# Nanobody substitutions at an interface with ribonuclease P protein

The target is the ribonuclease P protein component from Actinomycetes.

Target sequence: MLPTRHRMRTSAHFSTTVRSGARGGRRNVVVSVRLSTGAPSRVGFVVSKAVGNAVTRNKVKRRLRELSAETVRERPEGMDLVVRALPPAATAPWDELARDYRSAVATAVRRCA

Starting nanobody, numbered sequentially along the chain: DVQLVESGGGLVQAGGSLRLSCAASGFTFSRYYMYWGRQAPGKGREWVSGIQPGDGDTYYADSVKGRFTISRDNAKNTLYLQMNNLKPEDTALYYCARFDDSPDALDYWGQGTQVTVSS

In silico complex, binder last:
Amino acid sequence: MLPTRHRMRTSAHFSTTVRSGARGGRRNVVVSVRLSTGAPSRVGFVVSKAVGNAVTRNKVKRRLRELSAETVRERPEGMDLVVRALPPAATAPWDELARDYRSAVATAVRRCA
Amino acid sequence: DVQLVESGGGLVQAGGSLRLSCAASGFTFSRYYMYWGRQAPGKGREWVSGIQPGDGDTYYADSVKGRFTISRDNAKNTLYLQMNNLKPEDTALYYCARFDDSPDALDYWGQGTQVTVSS
């Protein structure tokens, strides 16, 4: 995959970001952001079974991955981001999901300062 | 161990109200996103309402917005759902759940409390 250097890979990395990171939440998503230096930005996705069946969860994950590619392009280094889909994301229109994602990330980044 | 115990369900006439409670134990309640779901007979689980940790921003399914109110009491480790103007289509097993923060994505949920709304 093109973005492998930007993929969060280990449970420990997810846990550190969620526990130590600043949080931003909206109807469809909760994000956790941890800022660092010198490393590629990494994005992880959590889509629980409460969101729906495997087809639905994969669709939601693909949409969030597409949105996060923009985030990583703007900040290619120094950001660990975990994006957690909430159950309403299963049926959210694209525009609502995108607005919530961008707003939640902006809030979480501001809280890192 | 994580435990979630729902109570407050029952039989109520259409237009009536109920207040559900969920007693939580075995984890730091105030740190978790909590939600209510429901399951009508022969149907899949439906998310009803959720509440963020801390300040407690709240969210609702369109089918219940304006009629239901989720709340939490972090000092008592208790999640609530105030249900007003109940309709027969609200009849379901109502369960509370702790949203999973880990990549394994395994939510914890209780056994549920039955709500039956007669027409």
């Amino acid at each position: 995959m093109l973005p492998t250097r930007h993929r969060m890979r280990t449970s420990a990395h997810f846990s550190t970001t969620v526990r130590s990171g600043a949080r931003g939440g909206r109807r469809n998503v909760v994000v956790s952001v941890r800022l660092s230096t010198g490393a590629p930005s990494r994005v992880g996705f959590v889509v629980s079974k409460a969101v729906g069946n495997a087809v639905t969860r994969n669709k939601v994950k693909r949409r969030l991955r597409e949105l996060s590619a923009e985030t990583v392009r703007e900040r290619p280094e120094g950001m660990d981001l975990v994006v957690r889909a909430l159950p309403p994301a299963a049926t959210a229109p694209w525009d609502e999901l995108a607005r919530d994602y961008r707003s939640a990330v902006a809030t979480a980044v501001r809280r890192c300062a | 161990d994580v435990q979630l115990v729902e109570s407050g369900g029952g039989l109520v006439q259409a237009g009536g109200s109920l207040r559900l409670s969920c007693a939580a134990s075995g984890f730091t309640f105030s740190r978790y996103y909590m939600y209510w779901g429901r399951q009508a007979p022969g149907k899949g689980r439906e998310w009803v309402s959720g509440i963020q940790p801390g300040d407690g921003d709240t969210y609702y399914a369109d089918s219940v917005k304006g009629r239901f109110t989720i709340s939490r009491d972090n000092a008592k480790n208790t999640l609530y759902l105030q249900m007003n103007n109940l309709k027969p289509e609200d009849t379901a097993l109502y369960y509370c759940a702790r949203f999973d923060d880990s990549p394994d994505a395994l939510d914890y949920w209780g056994q549920g409390t039955q709500v039956t709304v007669s027409s």

All structures and binding effects described here are predicted by computation, not measured in a laboratory.

## The binder's three CDR loops

Step 1 gives the binder asparagine in place of Tyr33 in CDR1, valine in place of Pro53 in CDR2 and glycine in place of Ser102 in CDR3. Its predicted association with the target is disfavored relative to the parent, the best design so far, which here is the starting nanobody. Neither has a reliably modelled position on the target, so contacts cannot explain the difference.

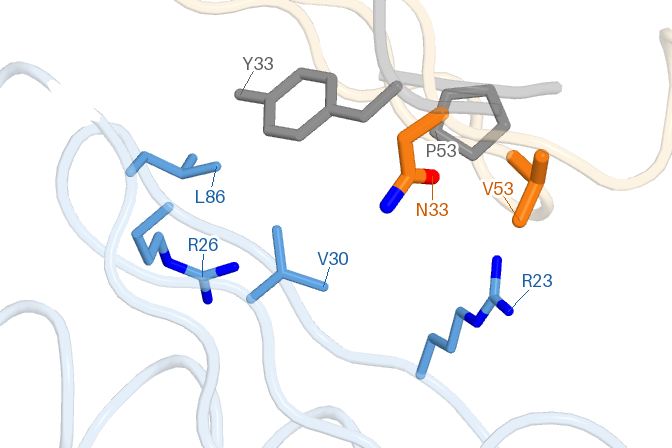
Asparagine in place of Tyr33 and valine in place of Pro53, with old side chains gray, new ones orange, and target Arg23, Arg26, Val30 and Leu86 blue. Throughout, dashed lines are the polar contacts of just the one model drawn; the text counts only contacts that most of the models share.

Given isoleucine in place of Asp101 in CDR3, the step 2 variant is expected to fall short of the parent in binding. A negative charge gives way to a branched hydrocarbon, but the binder's placement stays uncertain and no particular lost contact can be identified.

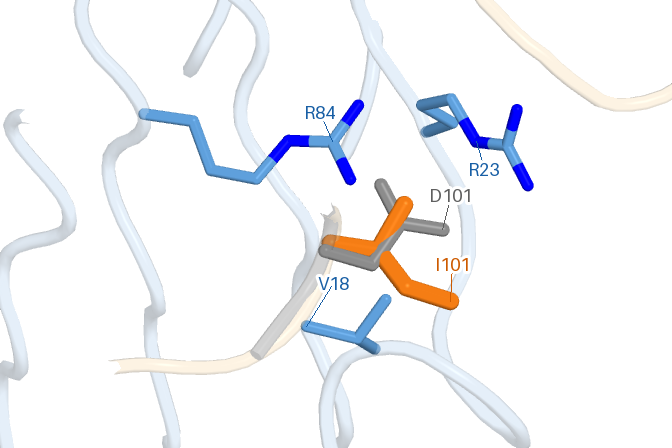
Isoleucine in place of Asp101, with target Val18, Arg23 and Arg84.

Step 3 puts phenylalanine in place of Pro103 in CDR3: essentially no predicted change in binding. Removing proline's backbone restraint and adding an aromatic ring does not settle the binder on the target, and the parent is retained.

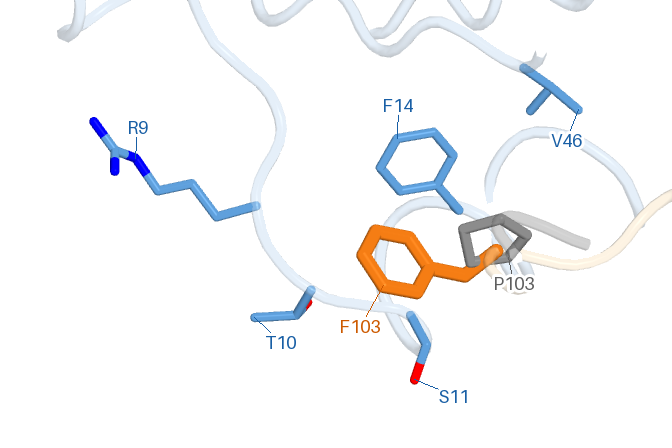
Phenylalanine in place of Pro103, with target Thr10, Ser11, Phe14 and Val46.

The step 4 variant has glutamate in place of Arg31 in CDR1, with serine in place of Ala105 and methionine in place of Asp107 in CDR3. Modelled with the target, it is seemingly a weaker binder. One charge is reversed and another removed, but there are no dependable contacts to show which substitution matters.

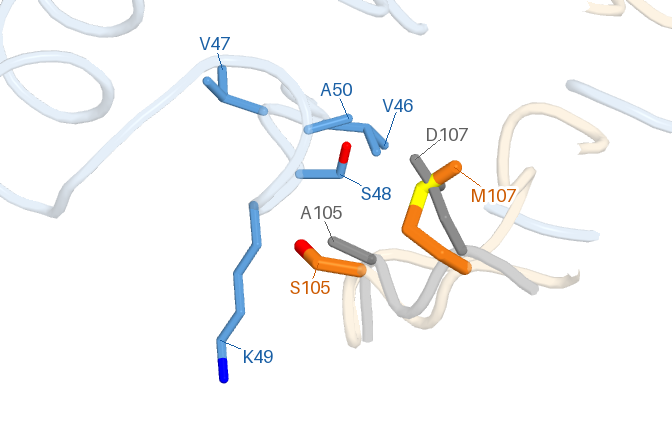
Serine in place of Ala105 and methionine in place of Asp107, with target Ser48, Lys49 and Ala50.

Step 5 introduces tryptophan in place of Tyr33, valine in place of Tyr59 in CDR2 and asparagine in place of Asp101. Computed association is disfavored relative to the parent, and the complex remains poorly defined. Both variants lacking Asp101 fare worse, which may reflect a preference for its charge, although the aromatic changes confound this comparison.

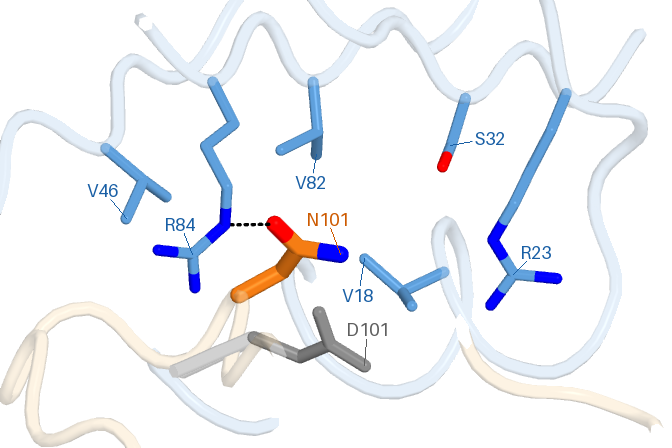
Asparagine in place of Asp101, with target Val18, Arg23, Val82 and Arg84.

With valine in place of Pro53 and arginine in place of both Asp100 and Asp107, the step 6 variant is expected to bind less well than the parent. Two acidic CDR3 residues become basic. Repulsion from this arginine-rich target is plausible, though no trustworthy geometry supports that inference.

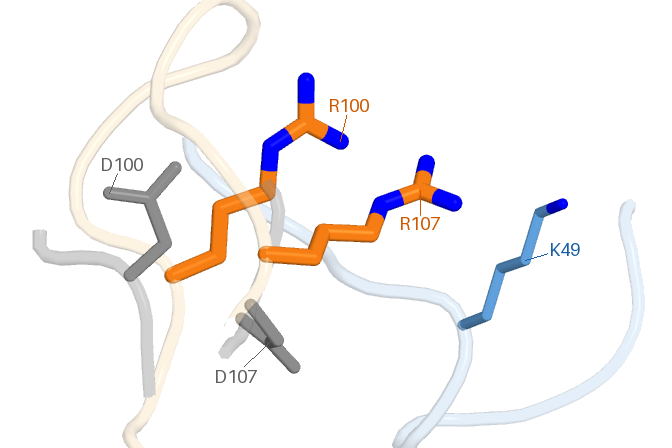
Arginine in place of Asp100 and Asp107, with target Lys49 and the parent superposed on the variant's pose.

## CDR3 positions 99 to 103 and CDR1

Step 7 puts tryptophan in place of Phe99 in CDR3: a worse binder by prediction. The larger ring system may be harder to accommodate, but with neither design securely placed, the cause is unresolved.

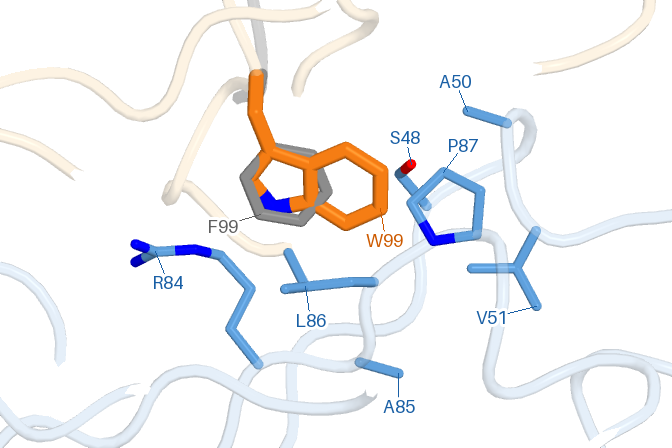
Tryptophan in place of Phe99, with target Ser48, Arg84, Leu86 and Pro87.

Modelled with aspartate in place of Arg31, the step 8 variant appears to bind more weakly, so the starting nanobody remains the parent. No reliable contacts are available. Together with the glutamate in step 4, the result suggests that an acid does not suit this CDR1 position, even against a basic target.

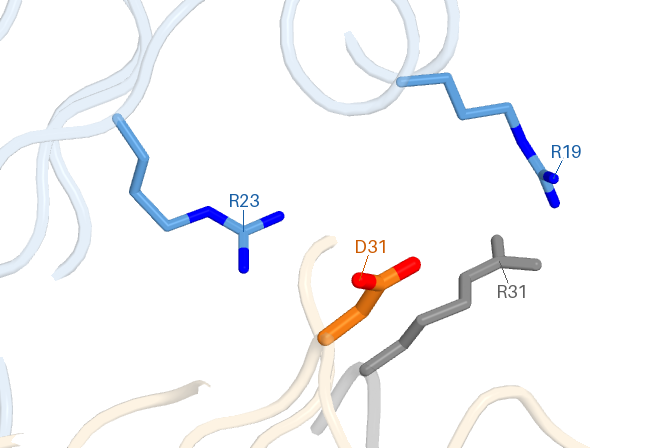
Aspartate in place of Arg31, with target Arg19 and Arg23.

Step 9 combines tryptophan in place of Tyr35 in CDR1, glycine in place of Ser102 and methionine in place of Pro103. Predicted association is strongly favored over that of the parent, and this variant becomes the new parent.

The binder now adopts a well-defined pose. Its Trp35 rests against target Pro87, and Met103 lies on the target helix at Ser11 and Phe14, where a flexible nonpolar chain can adapt to the aromatic ring. Gly102 only grazes target Phe14, Ser15, Val46 and Arg84. This step alone cannot divide the credit among the three substitutions.

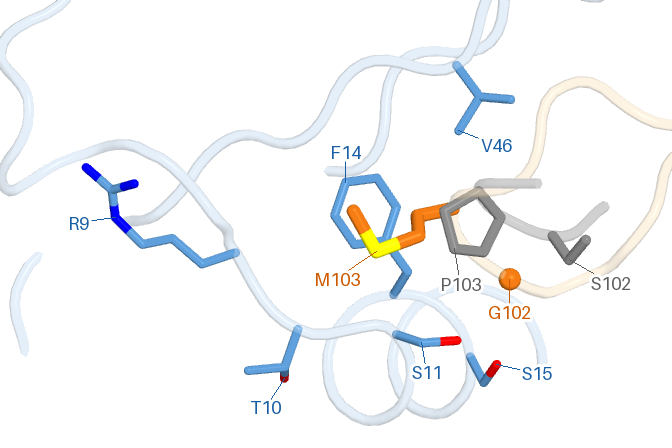
Methionine in place of Pro103 and glycine in place of Ser102, with target Ser11, Phe14, Ser15 and Val46.

Given serine back in place of Gly102, the step 10 variant is expected to fall far short of the parent in binding. The defined pose disappears even though Trp35 and Met103 remain. Glycine's contacts are light, so its value probably lies in allowing a close approach or a backbone turn that serine resists. It is no guarantee by itself, since the step 1 variant also carries it.

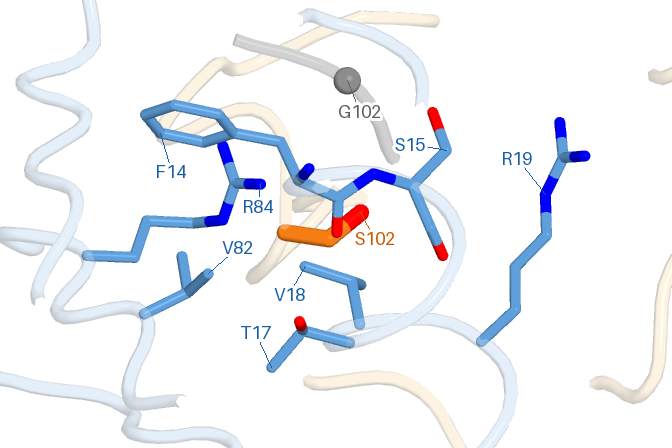
Serine in place of Gly102, superposed on the parent's pose, with target Phe14, Ser15, Val18 and Arg84.

Step 11 puts threonine in place of Phe99: about the same predicted binding, so the parent is kept. Threonine sits against target Arg84 as phenylalanine does, while binder Tyr32 loses its contact with target Arg23. An aromatic ring therefore seems unnecessary at position 99.

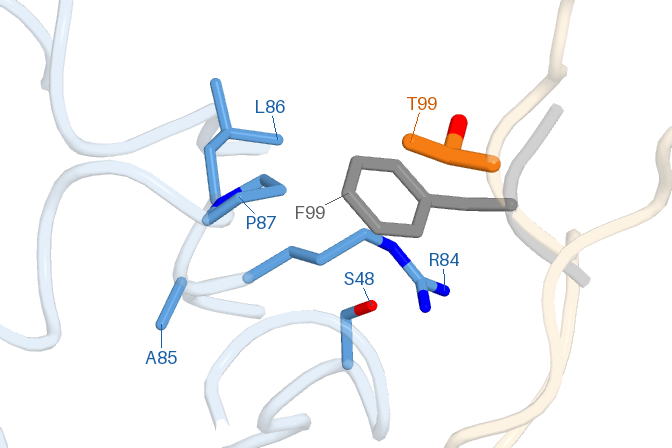
Threonine in place of Phe99, with target Arg84, Ala85, Leu86 and Pro87.

## The target surface around Arg23, Arg26 and Pro87

The step 12 variant carries glutamine in place of Tyr33, phenylalanine in place of Trp35 and tyrosine in place of Phe99. In the model it is seemingly a much weaker binder, and its position on the target becomes uncertain. In the parent, Tyr33 covers target Val30 and Leu86, while Trp35 meets target Pro87 and Phe99 meets target Arg84. Polar glutamine may cover that nonpolar patch poorly, but the other two substitutions could also contribute.

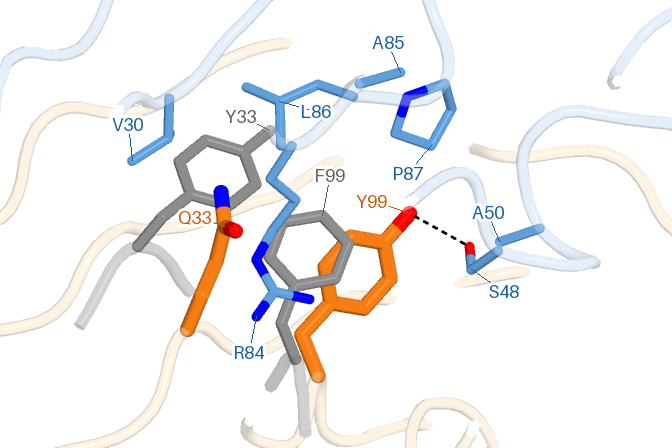
Tyrosine in place of Phe99 and glutamine in place of Tyr33, with target Val30, Arg84, Leu86 and Pro87.

Step 13 brings aspartate in place of Arg31, tryptophan in place of Gln52 in CDR2 and phenylalanine in place of Ala105. Computed association is heavily disfavored relative to the parent, and no dependable pose remains.

The parent's Arg31 hydrogen-bonds to the target backbone at Val18, Arg19 and Gly21, and its own backbone bonds to target Arg23 despite the nearby like charges. Aspartate lacks arginine's reach and side-chain donors. Gln52 lies against target Gly25 and bonds to the backbone of target Arg26, while Ala105 touches target Ser48 and shares a backbone hydrogen bond with target Lys49. Large rings might crowd both close approaches, though no single cause is isolated.

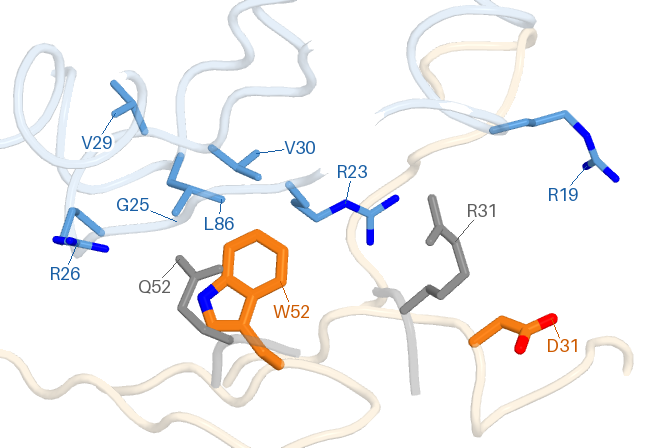
Tryptophan in place of Gln52 and aspartate in place of Arg31, with target Arg19, Arg23, Gly25 and Arg26.

Given aspartate in place of Arg31, phenylalanine in place of Gln52 and serine in place of Gly102, the step 14 variant is expected to bind far less well than the parent. It too cannot be placed reliably. Phenylalanine cannot reproduce glutamine's hydrogen bond to target Arg26, but serine alone causes a large loss in step 10, so this result says little about position 52.

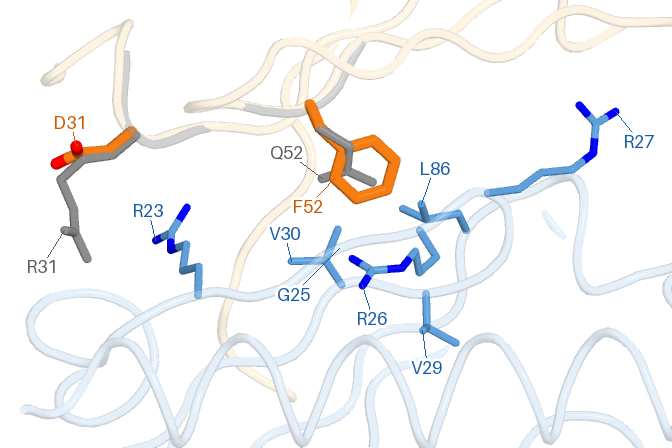
Phenylalanine in place of Gln52 and aspartate in place of Arg31, superposed on the parent's pose, with target Arg23, Gly25 and Arg26.

Step 15 has tyrosine in place of Trp35, histidine in place of Gln52 and isoleucine in place of Phe99. Predicted association is favored over that of the parent, and all three substitutions are carried forward.

Each new residue keeps its predecessor's target partners: Tyr35 meets Pro87, His52 lies on Gly25 and bonds to the Arg26 backbone, and Ile99 meets Arg84. Elsewhere, the binder's Gly102 backbone gains a hydrogen bond to target Arg84, while binder Arg31, Tyr32 and Tyr33 lose contacts with target Gly21, Arg23 and Val30, respectively. The smaller residues at 35 and 99 may let CDR3 seat better, but their effects are not separated from that of histidine. Tryptophan at 35 is evidently dispensable here.

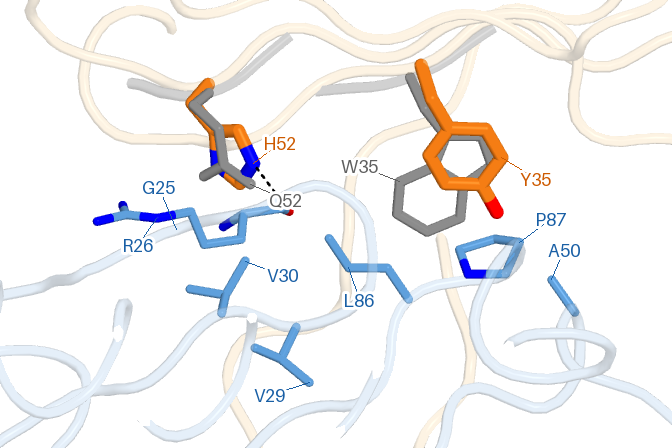
Histidine in place of Gln52 and tyrosine in place of Trp35, with target Gly25, Arg26, Leu86 and Pro87.

## CDR3 beside target Ser48 and Lys49

Modelled with glycine in place of Ala105, the step 16 variant is seemingly a stronger binder and becomes the parent. Alanine's contact with target Ser48 is lost, but the backbone-to-backbone hydrogen bond with target Lys49 persists. The backbone of binder Asp104 gains a bond to the same lysine, and Asp55 in CDR2 forms a salt bridge with target Arg111. Glycine's flexibility may permit a small adjustment that outweighs the lost methyl contact.

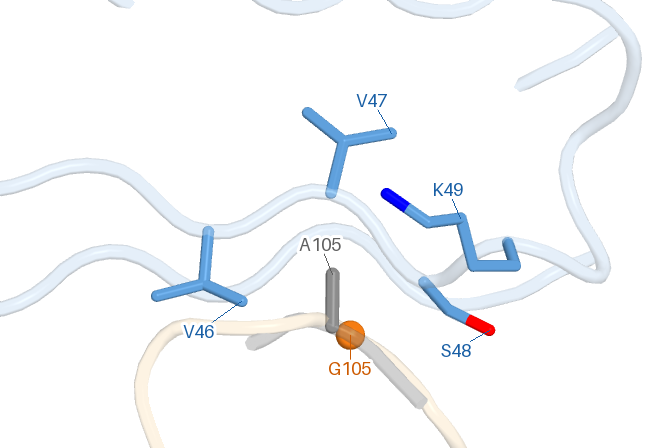
Glycine in place of Ala105, with target Val46, Val47, Ser48 and Lys49.

## The whole interface

The step 16 design is the best overall, with a confidently modelled interface and far better predicted binding than the start. It differs from the start by His52, Ile99, Gly102, Met103 and Gly105.

Final sequence: DVQLVESGGGLVQAGGSLRLSCAASGFTFSRYYMYWGRQAPGKGREWVSGIHPGDGDTYYADSVKGRFTISRDNAKNTLYLQMNNLKPEDTALYYCARIDDGMDGLDYWGQGTQVTVSS

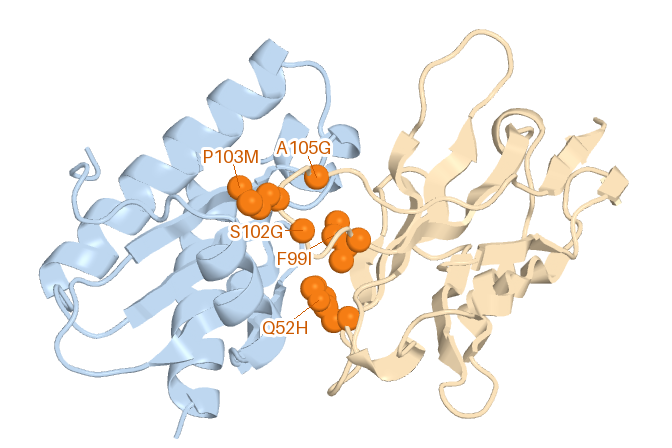
The final complex, with the target pale blue, the binder pale orange and the side chains that differ from the start as orange spheres.

The predictions favor a CDR3 whose backbone lies close to the target, with binder residues 100 to 102 hydrogen-bonding to target Arg84 and residues 104 and 105 to target Lys49. Glycine at 102 and 105 has the clearest support, since each is tested alone. Around them, the model favors a flexible nonpolar Met103 against target Phe14 and a moderately sized residue at 99, where isoleucine now meets target Leu86. Acidic residues have specific target partners: Asp100 pairs with Arg84, Asp55 with Arg111 and Asp107 with Ser48.

Outside CDR3, the favored design uses aromatic side chains, with Tyr33 on target Leu86, Tyr35 and framework Trp47 on target Pro87, and Tyr59 along target Arg26 and Arg27. Position 52 appears to suit a side chain that can hydrogen-bond to the target's Arg26 backbone.

Single substitutions argue against serine at 102 and, in the starting background, aspartate at 31, tryptophan at 99 and isoleucine at 101. Less directly, the predictions disfavor combinations that replace Tyr33, put bulky hydrophobic rings at 52 or 105, or turn the CDR3 acids into arginines.